The target is 1D-myo-inositol 2-acetamido-2-deoxy-alpha-D-glucopyranoside deacetylase from Bacillota.

Target sequence: MRKRISRRLMAERKILRAISPAVESICRPPKLDSIKRALFIQPHPDDNQIAAGGTIAKLVASGVEVFELTVLDDRYTDLSYSGEGYTVRQKEALAAQECLGMKNAGFLGFGDRTPASAREISVAIVKVLREIKPDAVFTADPNLENECHEDHIKVADAVKYAVLDATFNFYPEYIDGKPRQDTWKVGTIAFYYTDKANTVVDISEYEELKMQAIGCHRSQMVPGFKELIKLLAQQFAAETLYESVEVFRVISAFHTHCFNLPVG

Starting nanobody (VHH), numbered sequentially along its chain: QVQLQESGGGLVQPGGSLRLSCAASGFTVKDYKMSWVRQAPGEGREWVSSIRPKSGRTFYAKSVKGRFTIARDNVKNTLYLLMDSLKSDDTAVYYCAKFDEGIDTTEISWGQGTQVTVSS

Predicted structure:
């Protein structure tokens, strides 16, 4: 079934190319090469480095401004529960940011297992989107079928909603009874932790820097963990011409509302 | 204009050795990721080995690790593949490839290929 469906959709893509280059361009995932400012929004400290540390390093090496926003904290395991200073995991995230050349976009401070809704979380994310004004947002895929960590799903949904909602001049509310002037449209959204990847990034030259950045999360390190992540990136590369890759599902602003991508 | 010309292929018995060369022009070999890729009859292209730009770190497919060596000569602007302990499964056309990479886009420049036949 998968091969038959893929061949059918490849034939459809060939037809689209023959009809119009402009139509073809909106039927393909946007290319990451045009990104000038990226915001990586992670559920927990370390998710961005584990899922996309090679891509982050590659973007920075190409002159892209790369920001990191962290949504959840680990307040149950930190001595600094009063909100003063950084938690252990937040300090580790800042070290990983420095290792990769990222800029900090903040820590939203929602606790693990937060009762806050995805809508409540999305309001905070919209504020950051309007302040940072990224061309592209990277986050976890809200539709990963095997994901059992509710916090990952909830944060991913909140990011998805925020990307659309940041364009609305009434959201979350008017300022002084007037439509907002600070709306922002994110052009590209890339999902990591996805089983529906449509985009491959060669990270072979950045694999060591990725592992160094993951290692900054010292409280999360167990024997063999970095080697496992390295082997997974190599496994995703198995049918490519690369040694190590990261994969994403990438969509554009056109596809954020009502319209799906053709496969491929 | 980028040009890649492979040479050094031929017929060899199992256990034998060959050295492939890839003469490059129009670019500096050390500034780009360079790879050897092979294609057996009726098969897709299979990655064999790569050398990273600048640092020169090398990588090998599991099927050739310990038997093949990728090298570059930055003075002659030439890429090499030294193949030892050749097996019949190594029979293929071997291509030199230059990778010109964006973030998620790759433009690959291919040579014409050189035939390696390991027969017994």
């Amino acid at each position: 079934m998968r091969k038959r469906i893929s061949r059918r959709l490849m034939a459809e893509r060939k037809i689209l190319r023959a009809i119009s280059p402009a139509v073809e361009s909106i039927c393909r995932p946007p290319k990451l090469d045009s990104i000038k400012r990226a915001l990586f929004i992670q559920p927990h400290p370390d998710d961005n480095q584990i899922a996309a540390g090679g891509t982050i390093a590659k973007l920075v090496a190409s002159g892209v401004e790369v920001f990191e926003l962290t949504v959840l904290d680990d307040r149950y395991t930190d001595l600094s529960y009063s909100g003063e200073g950084y938690t252990v995991r937040q300090k580790e995230a800042l070290a990983a940011q420095e290792c990769l050349g990222m800029k900090n976009a903040g820590f939203l401070g929602f606790g693990d297992r937060t009762p806050a809704s995805a809508r409540e979380i999305s309001v905070a994310i919209v504020k950051v989107l309007r302040e940072i004004k990224p061309d592209a947002v990277f986050t976890a895929d809200p539709n990963l079928e095997n994901e059992c960590h509710e916090d990952h799903i909830k944060v991913a949904d909140a990011v998805k909603y925020a990307v659309l909602d940041a364009t609305f001049n009434f959201y979350p509310e008017y300022i002084d009874g007037k439509p907002r002037q600070d709306t922002w449209k994110v052009g590209t959204i890339a999902f990591y932790y996805t089983d529906k990847a449509n985009t491959v990034v060669d990270i072979s030259e950045y694999e060591e820097l990725k592992m160094q950045a993951i290692g900054c999360h010292r409280s999360q390190m167990v024997p063999g963990f970095k080697e496992l992540i390295k082997l997974l990136a190599q496994q995703f590369a198995a049918e490519t011409l690369y040694e190590s890759v990261e994969v994403f599902r990438v969509i554009s602003a056109f596809h954020t509302h009502c319209f799906n991508l053709p496969v491929g | 204009q980028v040009q890649l010309q492979e040479s050094g292929g031929g017929l060899v018995q199992p256990g034998g050795s060959l050295r492939l060369s890839c003469a490059a022009s129009g670019f500096t070999v050390k500034d780009y990721k360079m790879s050897w890729v092979r294609q057996a009859p009726g098969e897709g292209r299979e990655w064999v080995s790569s050398i990273r730009p600048k640092s020169g770190r090398t990588f090998y497919a599991k099927s050739v690790k310990g038997r093949f060596t990728i090298a570059r000569d930055n003075v002659k602007n030439t890429l090499y593949l030294l193949m030892d302990s050749l097996k019949s499964d190594d029979t293929a056309v071997y291509y030199c490839a230059k990778f010109d990479e964006g973030i998620d886009t790759t433009e690959i420049s291919w040579g014409q290929g050189t035939q390696v036949t390991v027969s017994s």

All structures and binding effects described here are computed, and would need to be confirmed by experiment.

Problem: Would R52Y, in the binder's CDR2, help or hurt the interaction with the target?

Solution: It is predicted to help. The binder's Arg52 only rests against the target's Glu205, forming no salt bridge. Tyr52 keeps that contact, and also packs against and hydrogen-bonds to the target's Asp202 and Ser204. This acidic patch seems to reward a well-placed hydrogen bond more than a positive charge alone. The variant becomes the reference, the design on which further substitutions are made and judged.

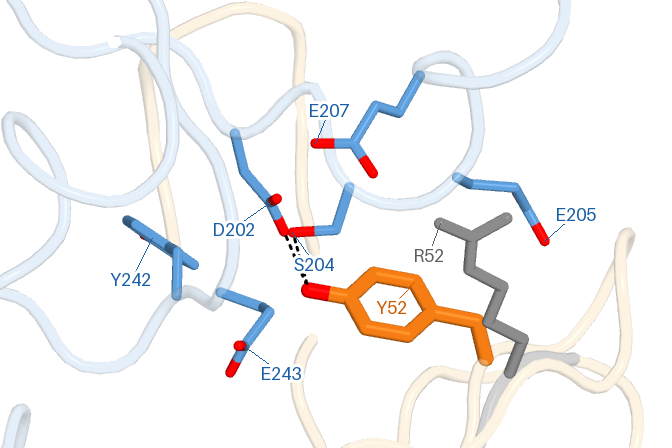
R52Y beside the target's Asp202, Ser204 and Glu205, with the old side chain in gray, the new one in orange and target residues in blue. Dashes in these pictures mark polar contacts in a single prediction; the text goes by what most predictions agree on, which may be fewer bonds.

Problem: Does T105S, in CDR3, leave binding unchanged?

Solution: Yes, predicted binding is about the same. The binder's Thr105 touches the target's Lys31 and Asp33 and hydrogen-bonds to the latter. Serine, lacking the methyl group, gives up the packing but keeps the bond, while the binder's Asp104 adds a backbone hydrogen bond to the same aspartate. The methyl appears dispensable. The reference keeps Thr105.

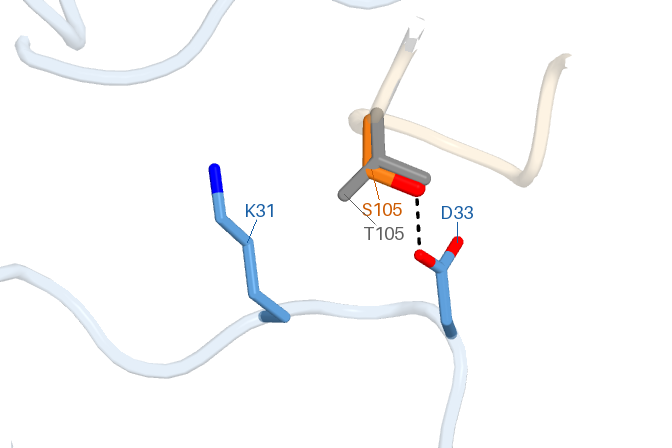
T105S with the target's Lys31 and Asp33.

Problem: True or false: F59Y, in CDR2, would cost the binder some of its binding.

Solution: False; binding is expected to hold. The binder's Phe59 lies against the target's Ser204 and Glu243, whereas Tyr59 touches only Glu243 and its hydroxyl finds no partner on the target. The binder's Thr105 also stops packing against the target's Asp33. Either aromatic ring seems to serve, and Phe59 stays.

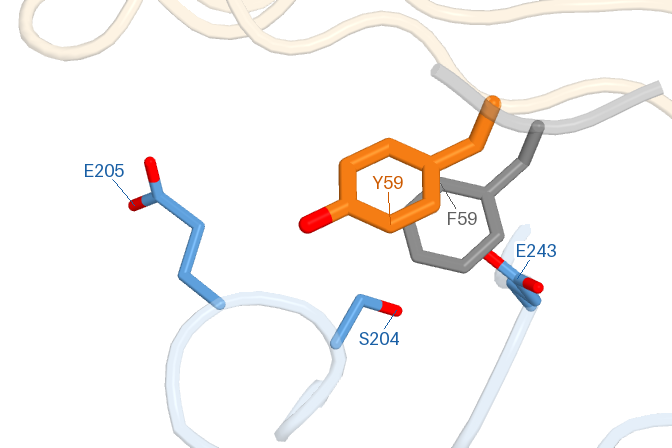
F59Y with the target's Ser204, Glu205 and Glu243.

Problem: Does Y52H bring about stronger binding than that of the reference?

Solution: No; computed binding roughly matches the reference. His52 still touches the target's Ser204 and Glu205, but trades tyrosine's hydrogen bonds to Asp202 and Ser204 for one to Glu243. That target glutamate also gains a salt bridge from the binder's Lys33 and a hydrogen bond from its Ser50. The new links may make up for the lost ones. Tyr52 remains in the reference.

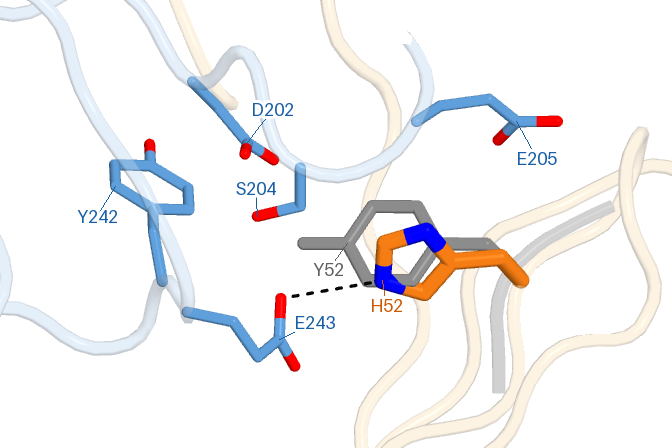
Y52H among the target's Asp202, Ser204, Glu205 and Glu243.

Problem: Would E101A, in CDR3, help or hurt the interaction?

Solution: Neither, really, according to the prediction. The binder's Glu101 forms a salt bridge with the target's Lys58, but also presses against the target's Asp202, which shares its negative charge. Ala101 makes no lasting contact. Removing an attraction and a repulsion together plausibly leaves the balance where it was. The reference keeps Glu101.

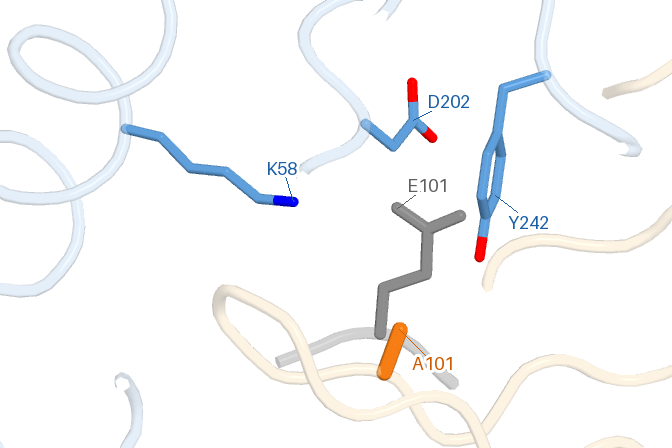
E101A with the target's Lys58, Asp202 and Tyr242.

Problem: Does I103Y, also in CDR3, leave binding unchanged?

Solution: No, predicted binding drops sharply. The binder's Ile103 nestles among the target's Leu32, Lys58, Leu59 and Val201, and makes backbone hydrogen bonds with Asp33 and Lys58. With tyrosine, the binder cannot be placed reliably on the target, so there are no new contacts to inspect. A likely explanation is that this largely hydrophobic pocket fits a compact aliphatic side chain better than a bulky ring. Ile103 stays.

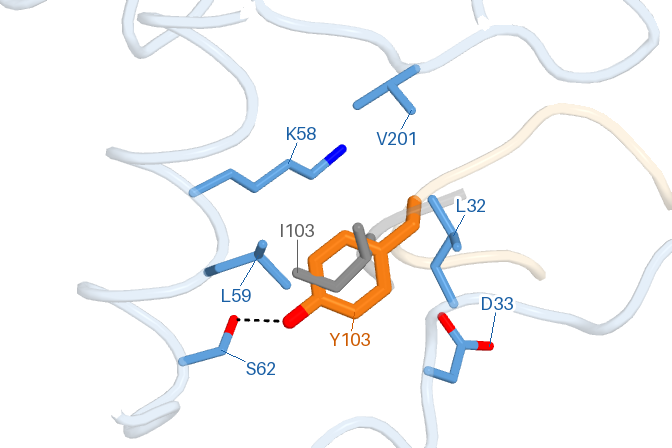
I103Y among the target's Leu32, Asp33, Lys58, Leu59 and Val201.

Problem: True or false: E101Y would weaken the binder's hold on the target.

Solution: True, and the computed loss is large. No dependable arrangement of the complex emerges for this variant. Losing Glu101's salt bridge to the target's Lys58 is unlikely to be the whole cause, since alanine loses it too at no evident cost. More probably, the space beside the target's Lys58 and Asp202 cannot take an aromatic ring. The substitution is dropped.

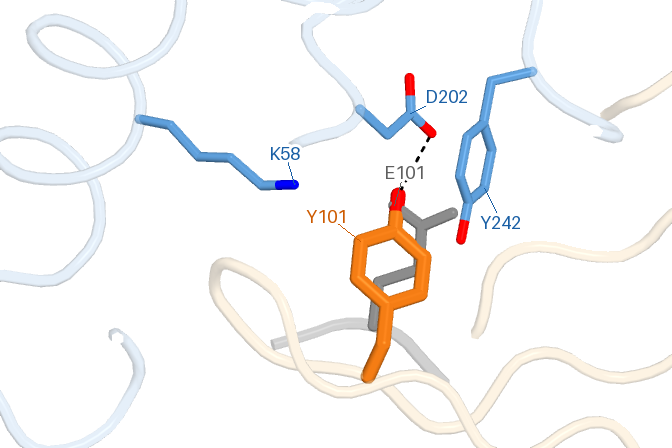
E101Y with the target's Lys58, Asp202 and Tyr242.

Problem: Does T105R give stronger binding than the reference has?

Solution: No; the two are predicted to bind about equally. Arg105 replaces threonine's hydrogen bond to the target's Asp33 with a salt bridge, and adds a backbone hydrogen bond with Tyr242. The binder's Lys33 now touches that tyrosine too, and its Arg57 bonds to the backbone of the target's Glu205. However, the binder's Glu101 loses its contacts with the target's Lys58 and Asp202, and neighboring Gly102 loses its backbone bond to that lysine. Gains and losses appear to cancel, and Thr105 is kept.

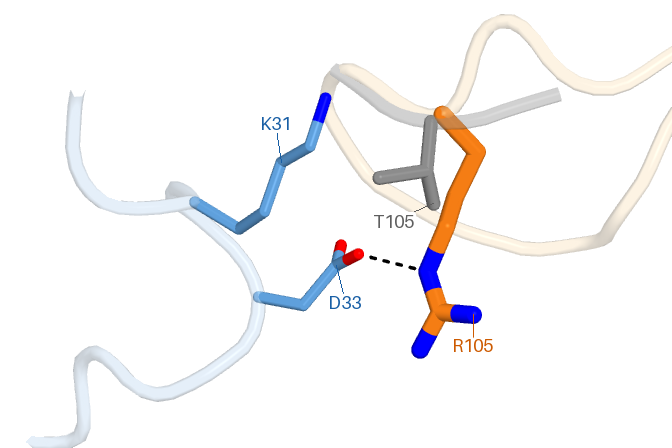
T105R with the target's Lys31 and Asp33.

Problem: Would Y52N help or hurt the interaction with the target?

Solution: Neither; modelled binding hardly moves. Asn52 gives up tyrosine's contacts with the target's Asp202 and Ser204, but touches Glu205 and hydrogen-bonds to it. Elsewhere, the binder's Thr105 loses its packing against the target's Asp33. In this reference, a smaller polar residue seems sufficient at position 52 if it finds a hydrogen-bond partner. With nothing gained, Tyr52 stays.

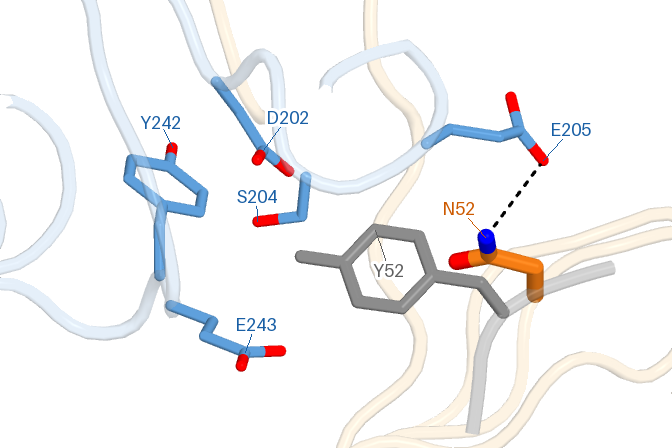
Y52N beside the target's Asp202, Ser204 and Glu205.

Problem: Does R57W, in CDR2, leave binding as it is?

Solution: No, binding is expected to fall steeply. The binder's Arg57 forms a salt bridge with the target's Glu208, and the tryptophan variant yields no trustworthy bound structure. Tryptophan both removes the positive charge and puts a rigid ring in place of a flexible chain. Either could be responsible, and this variant cannot separate them. Arg57 is retained.

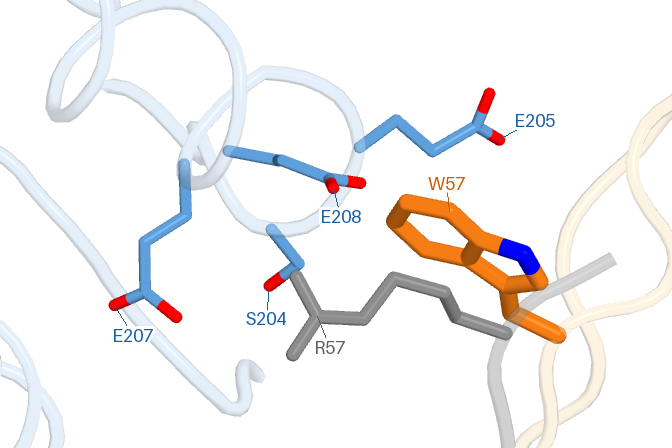
R57W with the target's Ser204, Glu205, Glu207 and Glu208.

Problem: True or false: S55T, in CDR2, would cost the binder some binding.

Solution: False; predicted binding is retained. Ser55 and Thr55 each lie against the target's Glu205 and make a backbone hydrogen bond with it. Such a bond need not depend on the side chain, which may be why the extra methyl makes so little difference. The reference keeps Ser55.

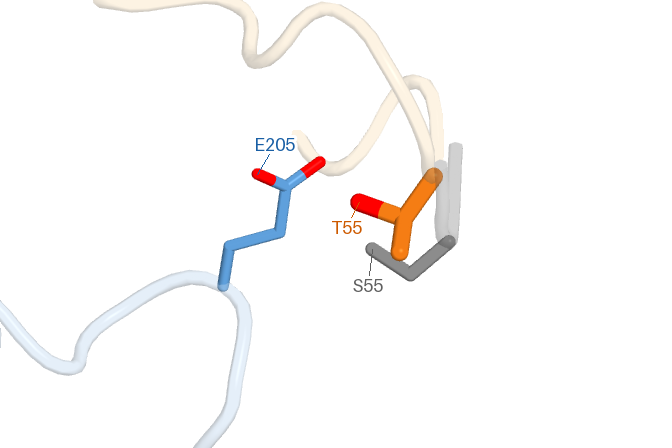
S55T beside the target's Glu205.

Problem: Does I103W make the binder hold more strongly than the reference does?

Solution: No, computed binding weakens. Trp103 touches the target's Leu32, Lys58, Leu59 and Val201, as isoleucine does, and Asp33 as well, but the backbone hydrogen bonds with Asp33 and Lys58 are gone. The binder's Glu101 also parts from the target's Lys58 and Asp202, while the binder's Lys33 gains a contact with the target's Tyr242. As with tyrosine, bulk is the likely trouble: the ring seems to enter the pocket only by disturbing the loop that carries it. Ile103 stays.

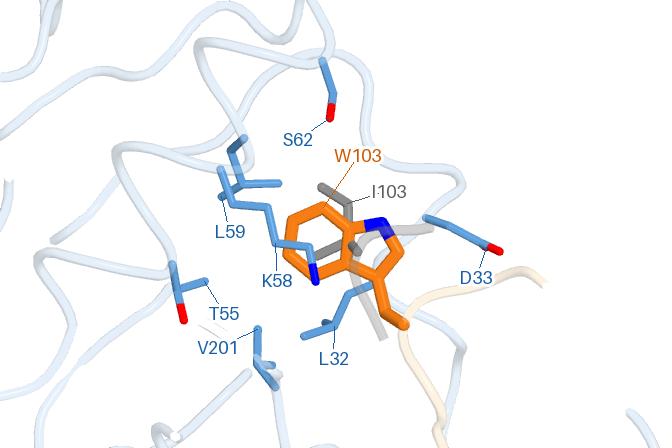
I103W among the target's Leu32, Asp33, Lys58, Leu59 and Val201.

Problem: Would K33N, in the binder's CDR1, help or hurt the interaction?

Solution: It is predicted to help a great deal. The binder's Lys33 forms a salt bridge with the target's Asp202, whereas Asn33 only grazes that residue. The one gain elsewhere is that the binder's Arg57 now packs against its target partner, Glu208. These contacts do not explain so large an improvement. Perhaps fitting a long, charged lysine into the interface costs more than its salt bridge repays. This variant, carrying R52Y and K33N, becomes the reference.

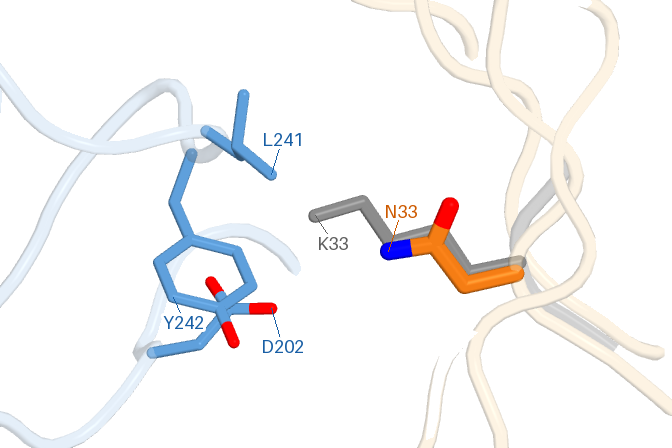
K33N with the target's Asp202, Leu241 and Tyr242.

Problem: With Asn33 now in the binder, does Y52H leave binding unchanged?

Solution: No, predicted binding goes far down. His52 touches the target's Ser204 and Glu205 and hydrogen-bonds to Glu205, but loses tyrosine's packing and hydrogen bond with Asp202. The binder's framework residue Val37 also loses contact with the target's Leu241. Histidine and asparagine are both tolerated when the binder's Lys33 is there to pair with the target's Asp202. Without the lysine, tyrosine's bond to that aspartate may matter much more, so a neutral result in one background need not carry over to another. Tyr52 is kept.

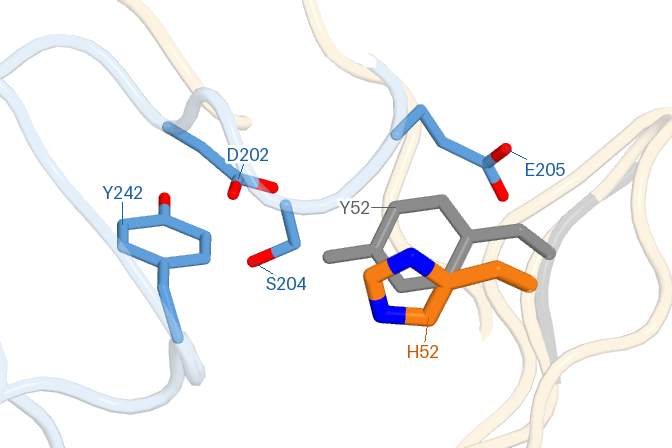
Y52H beside the target's Asp202, Ser204, Glu205 and Tyr242.

Problem: True or false: Y52A would cost the binder some of its binding.

Solution: True; the expected loss is severe. The variant settles into no reliable position on the target. Alanine's lone methyl cannot supply tyrosine's hydrogen bond to the target's Asp202, and is probably too short to cover Ser204 and Glu205. This fits the idea that the reference depends on tyrosine's reach and hydroxyl, and Tyr52 again stays.

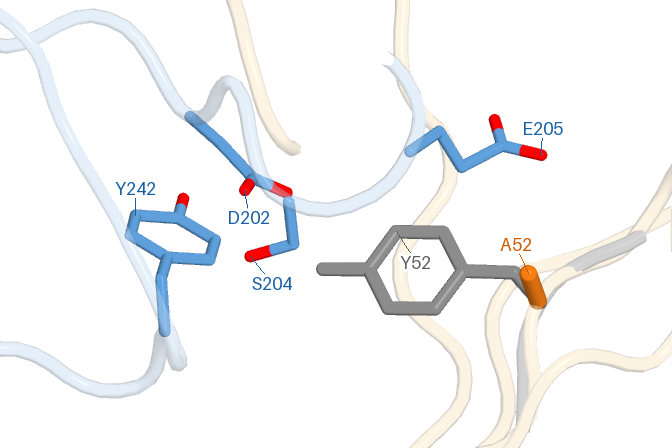
Y52A laid onto the reference's pose, with the target's Asp202, Ser204, Glu205 and Tyr242.

Problem: Does T58I, in CDR2, bring about stronger binding than that of the reference?

Solution: No; modelled binding is much the same. Neither Thr58 nor Ile58 makes a sustained contact with the target, although the binder's Arg57 and Phe59 on either side both do. The side chain presumably points away from the interface, where added hydrophobic surface has nothing to meet. The reference keeps Thr58.

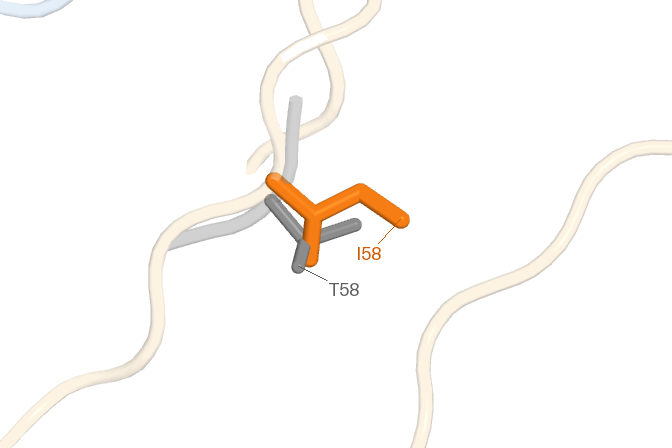
T58I, with no target residue close enough to be drawn.

The best design overall carries R52Y and K33N. It is predicted to bind far better than the starting nanobody, and its interface is modelled with confidence.

Final sequence: QVQLQESGGGLVQPGGSLRLSCAASGFTVKDYNMSWVRQAPGEGREWVSSIYPKSGRTFYAKSVKGRFTIARDNVKNTLYLLMDSLKSDDTAVYYCAKFDEGIDTTEISWGQGTQVTVSS

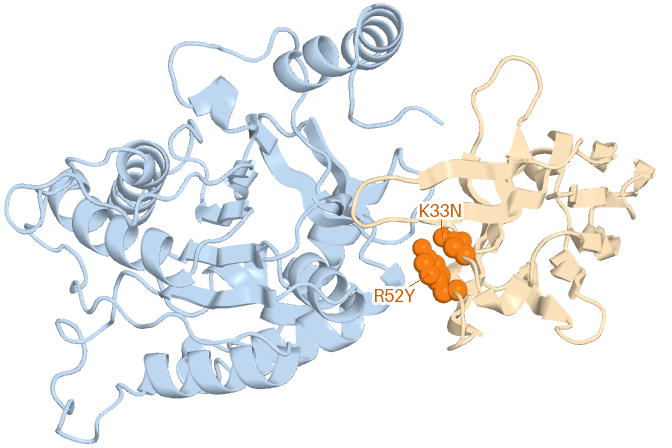
The whole final complex, with the target in pale blue, the binder in pale orange and the side chains changed by K33N and R52Y as orange spheres.

The predictions favor a binder that meets the target's acidic stretch through CDR2. Tyrosine at position 52 covers the target's Asp202, Ser204 and Glu205 and hydrogen-bonds to the aspartate, and it does best with a neutral asparagine in place of lysine at binder position 33. Arginine at 57 pairs with the target's Glu208, and an aromatic ring at 59 lies against its Glu243.

In CDR3, they favor a compact hydrophobic isoleucine at 103, seated against the target's Leu32, Lys58 and Leu59 with its backbone hydrogen bonds intact, and a residue at 105 that can bond to the target's Asp33. The binder's Val37, Trp47, Phe99 and Trp110 gather around the target's Leu241, although no substitution tests their importance.

Binder positions 55, 58, 59 and 105 accept the substitutions tried without predicted gain, as position 101 accepts alanine. The changes to avoid are large aromatic rings at 57, 101 and 103 and, once Asn33 is present, a shorter side chain in place of Tyr52.